The target was a STAS/SEC14 domain-containing protein from an unclassified Colwellia.

Target sequence: MIQKFASHGQCQLTLDNNIIIIDAEGPWNVEFFKQMHANLQQVVLENFININYGIIVILKGETLATQEGLDYHLYKVKHGTAKAIAINMIHSSFALTTQLEFEAVYKKAGIKNKFFSDTPTAKQWLEKELVSL

Starting nanobody, numbered sequentially along the chain: EVQLVESGGGLVQPGGSLTLSCAASGFSDPNNARAWYRQAPGKKRELVAGIDGDGDLKYMDSVKGRFTISRDNAKNSVYLQMNSLRAEDTAVYYCAALVLEDGFYDRYWGQGTLVTVSS

In silico complex, binder last:
């Protein structure tokens, strides 16, 4: 492959009460996950110390990641503090593969996770998870 | 209960052909995303070919031009036509499906069927 990327993919983080919403456009390499997790850590430290929160990730574009990226993502999620993660795949052109790869990461990390076709449904699920113990 | 059952694996010589089939039951909507994955000994499972709910196709580079995924909604089945088989195609082949129900995605696997390409 002649083409190289220093960091590939984009994301934007916003807050909705106790839910961090991450809008992420793929594909993603390890440099993307390093930057995304650094930004996420800052938001958590500023807003959710000793406070339960959930994450909604809205995936778009070619929603695939390198194996090195997935391995790094696993490491960071396993050591993270989110209560649960909801993944909205409505804009994903590779939803089956995306779910298989990211679900494996989240189950290995031990975080409760579920995949959705819309943000309102994902939000309702997360709100239930945040109230239950 | 959603179930996926693969068939059609076996022993074949290099350059030969096989057709894998995946029959599904328990789906209410036959236009779910489907895919074939394979896992060779000592390797991670990898996507071979997929067809999404809109009918768009995806193939891994090493099988383009040799493998063809197709679906038959009347039989709730997907197929993988494998031509010009090579030793590196030896693997257990798995059928997968992604089902959308009430705003939630669930994924399902079949049991796998072994393809061996050997002289």
């Amino acid at each position: 492959m002649i083409q190289k990327f220093a960091s590939h993919g984009q994301c934007q983080l916003t807050l909705d009460n106790n839910i961090i919403i991450i809008d992420a456009e793929g594909p993603w390499n390890v440099e993307f996950f390093k930057q995304m997790h650094a930004n996420l850590q800052q938001v958590v430290l500023e807003n959710f110390i000793n406070i339960n929160y959930g994450i909604i990730v809205i995936l778009k574009g070619e929603t695939l990641a390198t194996q090195e990226g997935l391995d790094y993502h696993l490491y960071k999620v396993k050591h993270g503090t989110a209560k649960a993660i909801a993944i909205n795949m409505i804009h994903s052109s590779f939803a089956l593969t995306t779910q298989l790869e990211f679900e494996a990461v989240y189950k290995k990390a031990g975080i409760k996770n579920k995949f959705f076709s819309d943000t309102p449904t994902a939000k309702q699920w997360l709100e239930k998870e945040l109230v239950s113990l | 209960e959603v179930q996926l059952v693969e068939s059609g694996g076996g022993l074949v010589q290099p350059g030969g052909s096989l057709t894998l089939s995946c029959a599904a039951s328990g789906f209410s909507d036959p236009n779910n995303a489907r895919a074939w994955y394979r896992q060779a000994p000592g390797k991670k499972r990898e996507l071979v070919a997929g067809i999404d709910g809109d009918g768009d196709l995806k193939y891994m580079d090493s099988v383009k031009g040799r493998f063809t995924i197709s679906r038959d909604n009347a039989k709730n089945s997907v197929y993988l036509q494998m031509n010009s088989l090579r030793a590196e195609d030896t693997a257990v082949y798995y059928c997968a499906a992604l089902v959308l129900e009430d705003g939630f995605y669930d994924r399902y696997w079949g049991q796998g069927t072994l393809v061996t390409v050997s002289s």

Every structure and binding outcome described here was predicted by computation, not measured.

## Step 1: D52P

The D52P mutation was a predicted regression from the starting design. Asp52, in the binder's CDR2, had only grazed the target's Ser93, yet with proline there the complex could not be modelled reliably. So faint a contact does not explain the loss. Proline restricts the backbone and lacks an amide hydrogen, so it may have disturbed the shape of the loop. Asp52 was retained.

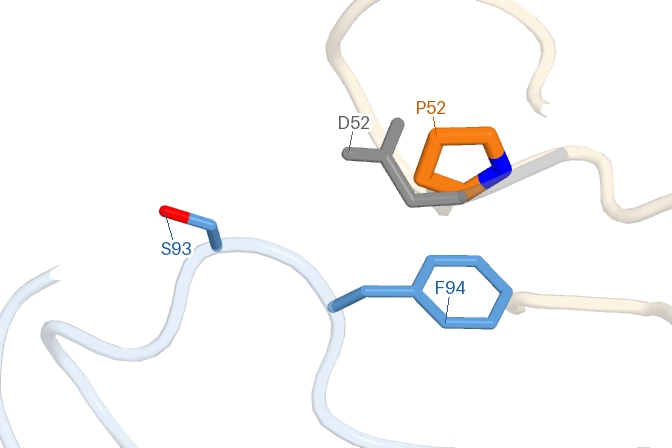
The D52P site, with the old side chain in gray, the new one in orange and target residues Ser93 and Phe94 in blue. Throughout, dashed lines are the polar contacts of just the one model drawn; the text goes by what most predictions agree on, which may be fewer bonds.

## Step 2: R107D

With R107D, the binder ranked below the starting design in predicted binding. Arg107 in CDR3 had rested against the target's Leu100 and Glu103 and formed a salt bridge with the latter, although it also lay near the like charge of target Lys107. The aspartate variant had no dependable binding position. A plausible cause was repulsion between the new carboxylate and Glu103, and the mutation was dropped.

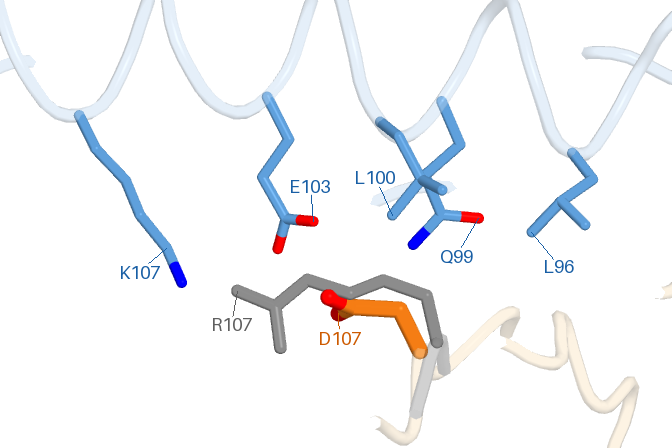
R107D beside target residues Leu96, Gln99, Leu100, Glu103 and Lys107.

## Step 3: L100Y

Predicted binding by the L100Y variant trailed that of the starting design. The binder's Leu100, in CDR3, had leaned on target Ser117, whereas tyrosine left the placement of the binder uncertain. The longer, rigid aromatic side chain may have fitted poorly against this loop of the target. Leucine stayed.

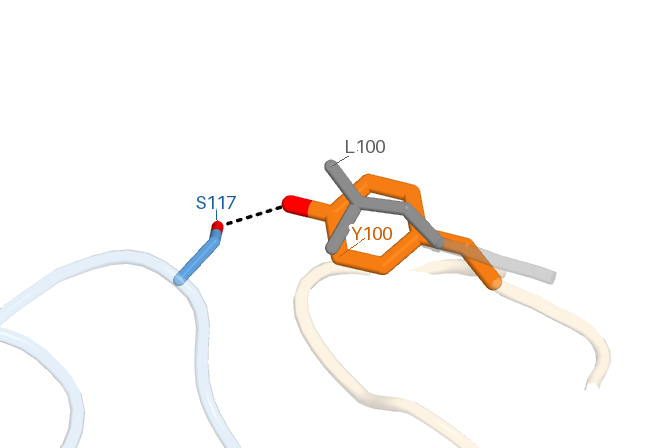
L100Y beside target residue Ser117.

## Step 4: F104V

F104V was predicted to make the nanobody a tighter binder than the starting design. Phe104 in CDR3 had lain against Lys114 and Phe116 on a target strand and reached Thr121 in a nearby helix. Valine kept the strand contacts and gave up Thr121, which was apparently dispensable. A compact, β-branched residue favors an extended backbone and may have better suited a stretch of CDR3 that ran alongside the strand. This variant became the best design so far.

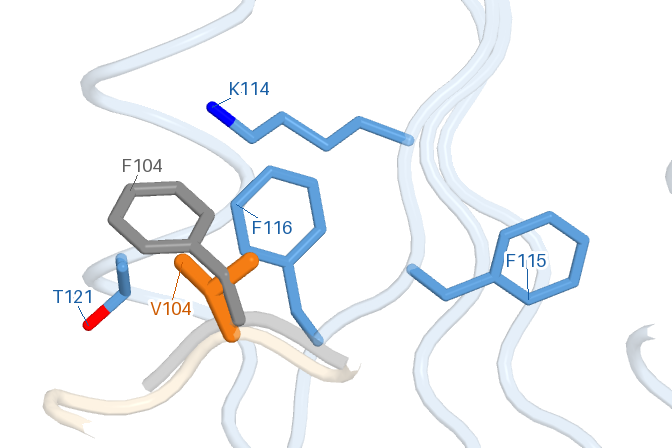
F104V with target residues Lys114, Phe115, Phe116 and Thr121.

## Step 5: R107P

When R107P was assessed, the variant was computed to bind more strongly than the best design so far. Proline preserved the packing that the binder's Arg107 made in that design, against Gln99 and Leu100 on a target helix. The salt bridge to target Glu103 disappeared, as did a contact between binder Leu98 and target Gln99, but so did the positive charge close to target Lys107.

Relief of that repulsion, or a stiffer CDR3, may have outweighed the losses. Since the salt bridge proved expendable, the earlier setback with aspartate probably owed more to the added negative charge. R107P was carried forward.

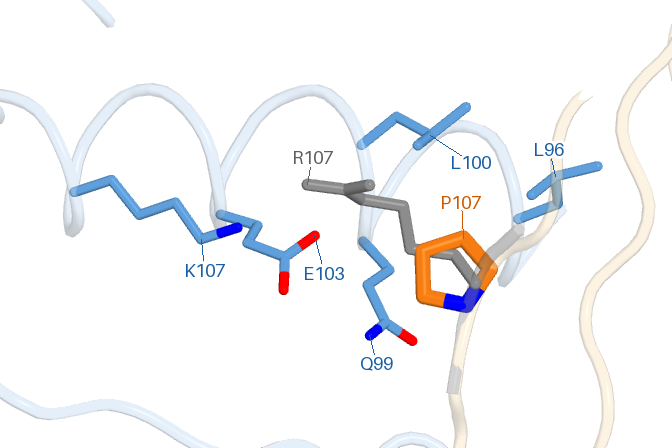
R107P with target residues Leu96, Gln99, Leu100, Glu103 and Lys107.

## Step 6: D56R

The D56R mutation was a predicted improvement on the best design so far. Asp56 in CDR2 had made no consistent contact with the target, while arginine formed a hydrogen bond to target Ser93. Its long side chain, tipped with hydrogen-bond donors, probably helped by reaching a loop that aspartate could not. The mutation joined F104V and R107P.

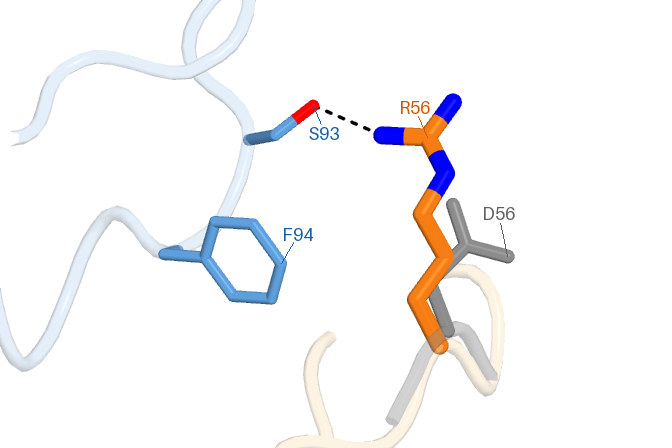
D56R near target residues Ser93 and Phe94.

## Step 7: V104W

With V104W, the binder fell below the best design so far in expected affinity. Tryptophan met the same target residues as valine, Lys114 and Phe116, and the backbone of binder Gly103 even gained a hydrogen bond to target Ser117. These contacts did not account for the decline. Valine had now outranked both phenylalanine and tryptophan, which suggested a preference for a compact side chain, and it was kept.

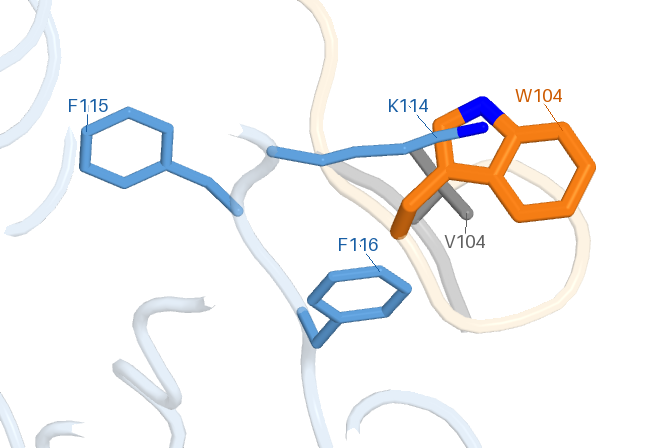
V104W with target residues Lys114, Phe115 and Phe116.

## Step 8: L57I

Modelled binding by the L57I variant resembled that of the best design so far. At this CDR2 position, leucine and isoleucine alike only brushed target Phe94. Moving a branch point at the fringe of the interface presumably changed little that the target could sense. The mutation was not adopted.

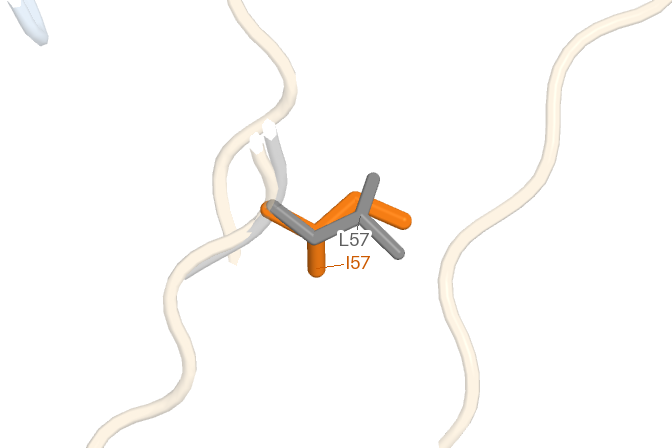
The L57I site, with no target residue near enough to be drawn.

## Step 9: A96W

A96W was predicted to make the nanobody a far looser binder than the best design so far. The binder's Ala96, at the base of CDR3, had been in light contact with the target's Leu96, and with tryptophan no credible complex emerged. A light contact need not mean that there is room to spare: the indole ring probably crowded either the target helix or the binder's own neighboring residues. Alanine remained.

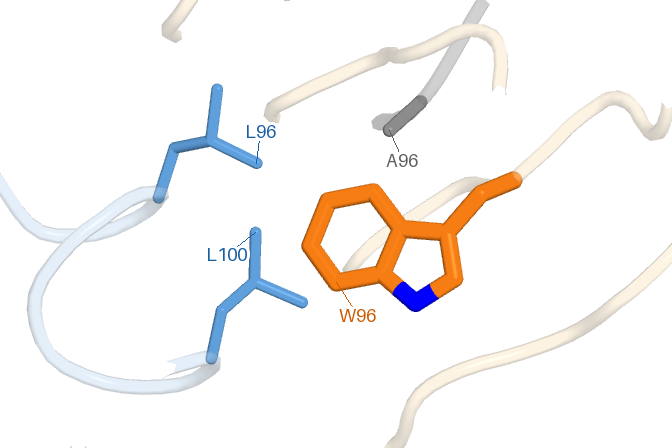
A96W beside target residues Leu96 and Leu100.

## Step 10: A33L

Assessed against the target, the A33L variant was computed to bind less strongly than the best design so far. Ala33 in CDR1 had scarcely reached target Leu96, and leucine packed against it. Elsewhere, binder Tyr37 gained contact with that same residue and a hydrogen bond to the backbone of target Thr97, while binder Lys44 formed a salt bridge with target Glu101.

In exchange, the binder's Tyr37 and Pro107 both lost their hold on target Leu100, and its Arg56 lost the hydrogen bond to target Ser93. The bulkier side chain seemed to have shifted the binder, buying new contacts at the expense of more useful ones. A33L was set aside.

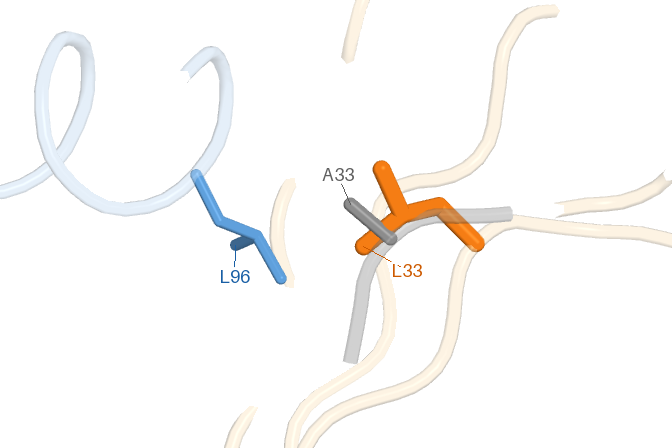
A33L beside target residue Leu96.

## Step 11: Y105R

The Y105R mutation was a large predicted regression from the best design so far. Tyr105 in CDR3 had nestled among the target's Met89, Phe115, Phe116 and Ser117, with its backbone hydrogen-bonded to target Gln99 and to the backbone of Phe115. The arginine variant could not be placed on the target with confidence. A flexible, charged side chain was probably a poor substitute for a flat ring on this largely nonpolar patch, and tyrosine was retained.

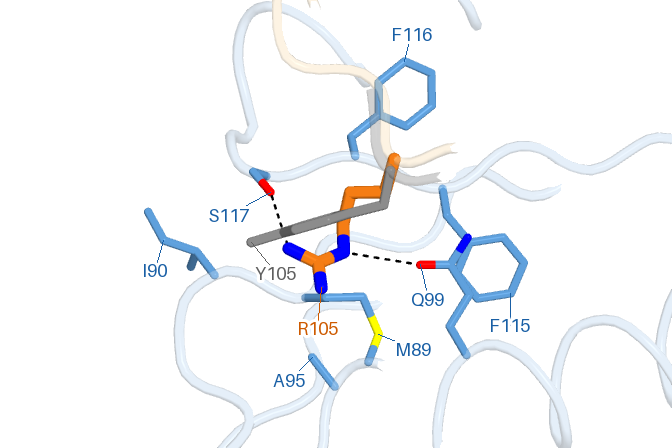
Y105R among target residues Met89, Ile90, Ala95, Gln99, Phe115, Phe116 and Ser117.

## Step 12: L98Q

With L98Q, the binder ranked alongside the best design so far in predicted binding. Leu98 in CDR3 had sat against target Ala95 and Leu96. Glutamine preserved that packing and added hydrogen bonds to their backbones and to target Gln99. The cost of stripping water from its amide may have cancelled the benefit of the new bonds. Leucine was left in place.

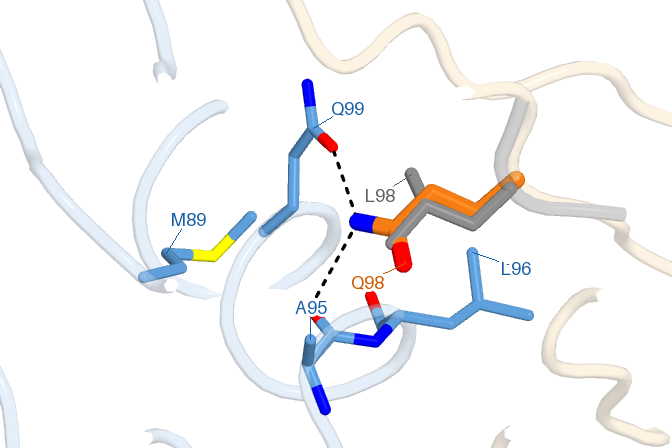
L98Q with target residues Met89, Ala95, Leu96 and Gln99.

## Step 13: D106E

Computed binding by the D106E variant was much like that of the best design so far. Asp106 in CDR3 had made only glancing contact with target Gln99, and glutamate did the same. The extra methylene group preserved the charge and found no new partner, which was consistent with the outcome. Aspartate stayed.

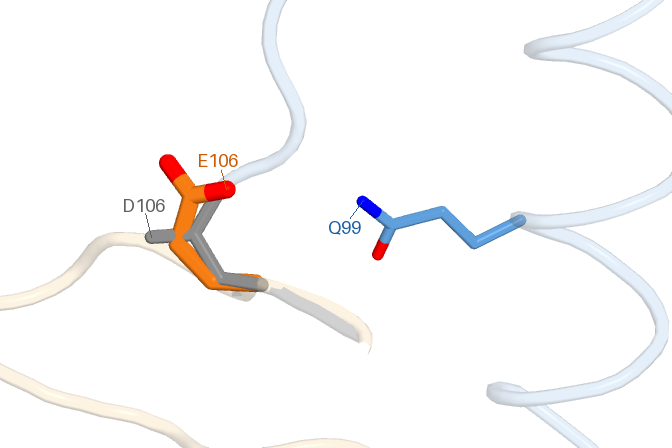
D106E near target residue Gln99.

## Step 14: A97M

A97M left predicted binding neither tighter nor looser than in the best design so far. Methionine at this CDR3 position only skimmed target Leu96, as alanine had. The added length was perhaps directed away from the interface, where it could neither help nor obstruct. The mutation was not carried forward.

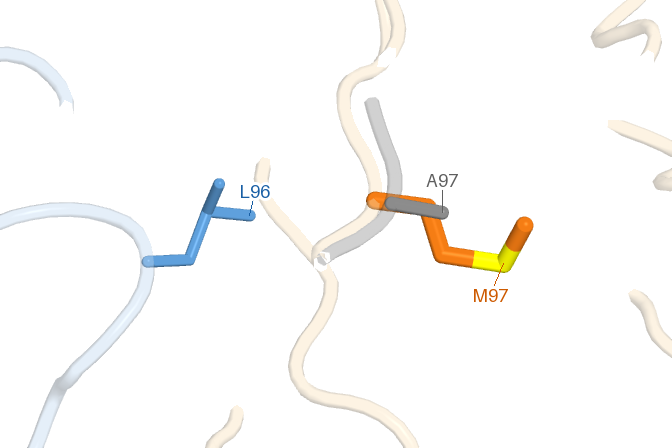
A97M near target residue Leu96.

## Step 15: Y105T

On assessment, the Y105T variant was expected to bind less strongly than the best design so far. Threonine kept the hydrogen bonds from the binder's backbone to target Gln99 and Phe115, and its side chain also bonded to Gln99. However, the tyrosine's packing against target Met89, Phe115, Phe116 and Ser117 was gone. Together with Y105R, this implied that the aromatic ring supplied something that hydrogen bonds alone could not replace. Tyr105 was kept.

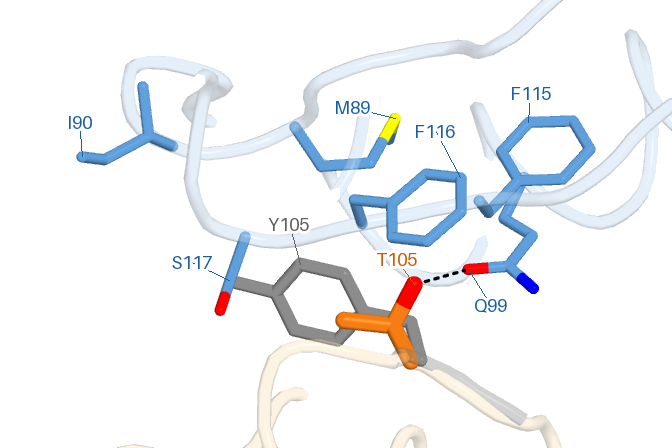
Y105T among target residues Met89, Ile90, Gln99, Phe115, Phe116 and Ser117.

## Step 16: A33D

The A33D mutation was a predicted improvement on the best design so far. Where the binder's Ala33 had hardly met target Leu96, aspartate packed against it and formed hydrogen bonds to the backbone of target Ala95 and Leu96. Binder Asp52 also settled against target Phe94.

Ala95 and Leu96 lay at the start of a helix, where free backbone NH groups commonly welcome a short, negatively charged side chain. Leucine had also packed here but ranked lower, so this polar match was the likelier source of the gain. A33D was adopted.

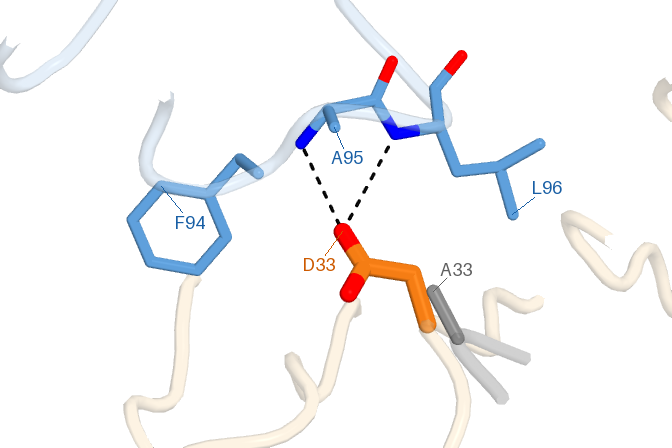
A33D with target residues Phe94, Ala95 and Leu96.

## The final design

The best design overall combined A33D, D56R, F104V and R107P. It ranked far above the starting nanobody in predicted binding, and its interface was modelled with confidence.

Final sequence: EVQLVESGGGLVQPGGSLTLSCAASGFSDPNNDRAWYRQAPGKKRELVAGIDGDGRLKYMDSVKGRFTISRDNAKNSVYLQMNSLRAEDTAVYYCAALVLEDGVYDPYWGQGTLVTVSS

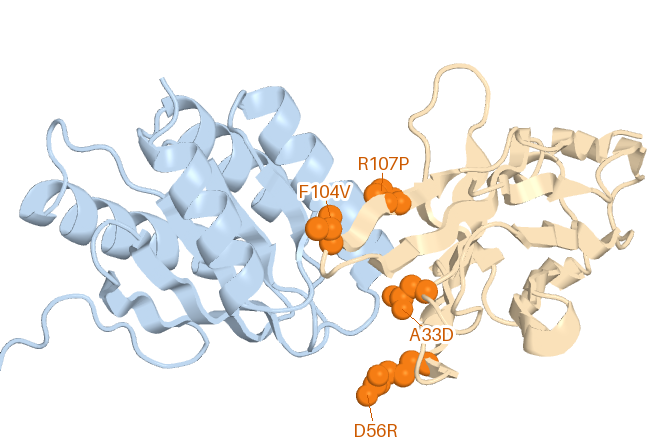
The whole final complex, with the target in pale blue, the binder in pale orange and the side chains that differ from the start as orange spheres.

## What the predictions favored

Along the target strand from Lys114 to Phe116, the predictions favored an aromatic ring at binder position 105 and a compact, β-branched residue at 104. Backbone hydrogen bonds from binder Tyr105 and Gly103 tied CDR3 to target Phe115 and Ser117.

At the target helix beginning at Ala95, they favored a short hydrogen-bond acceptor at binder position 33, a small residue at 96 and proline at 107. Binder Leu98 and the framework residues Tyr37 and Trp109 added packing, although the framework was never varied. At the target's Ser93 and Phe94 loop, arginine was preferred to aspartate at binder position 56. In the final model it lay against Phe94 rather than bonding to Ser93, alongside binder Lys58, which formed a salt bridge with target Glu62.

The binder changes to avoid were large aromatic residues at 96, 100 and 104, leucine at 33, proline at 52, aspartate at 107 and loss of the ring at 105. The substitutions tried at 57, 97, 98 and 106 made little difference. Overall, the predictions rewarded side chains that matched the local shape and polarity of the target more consistently than those that simply added contacts.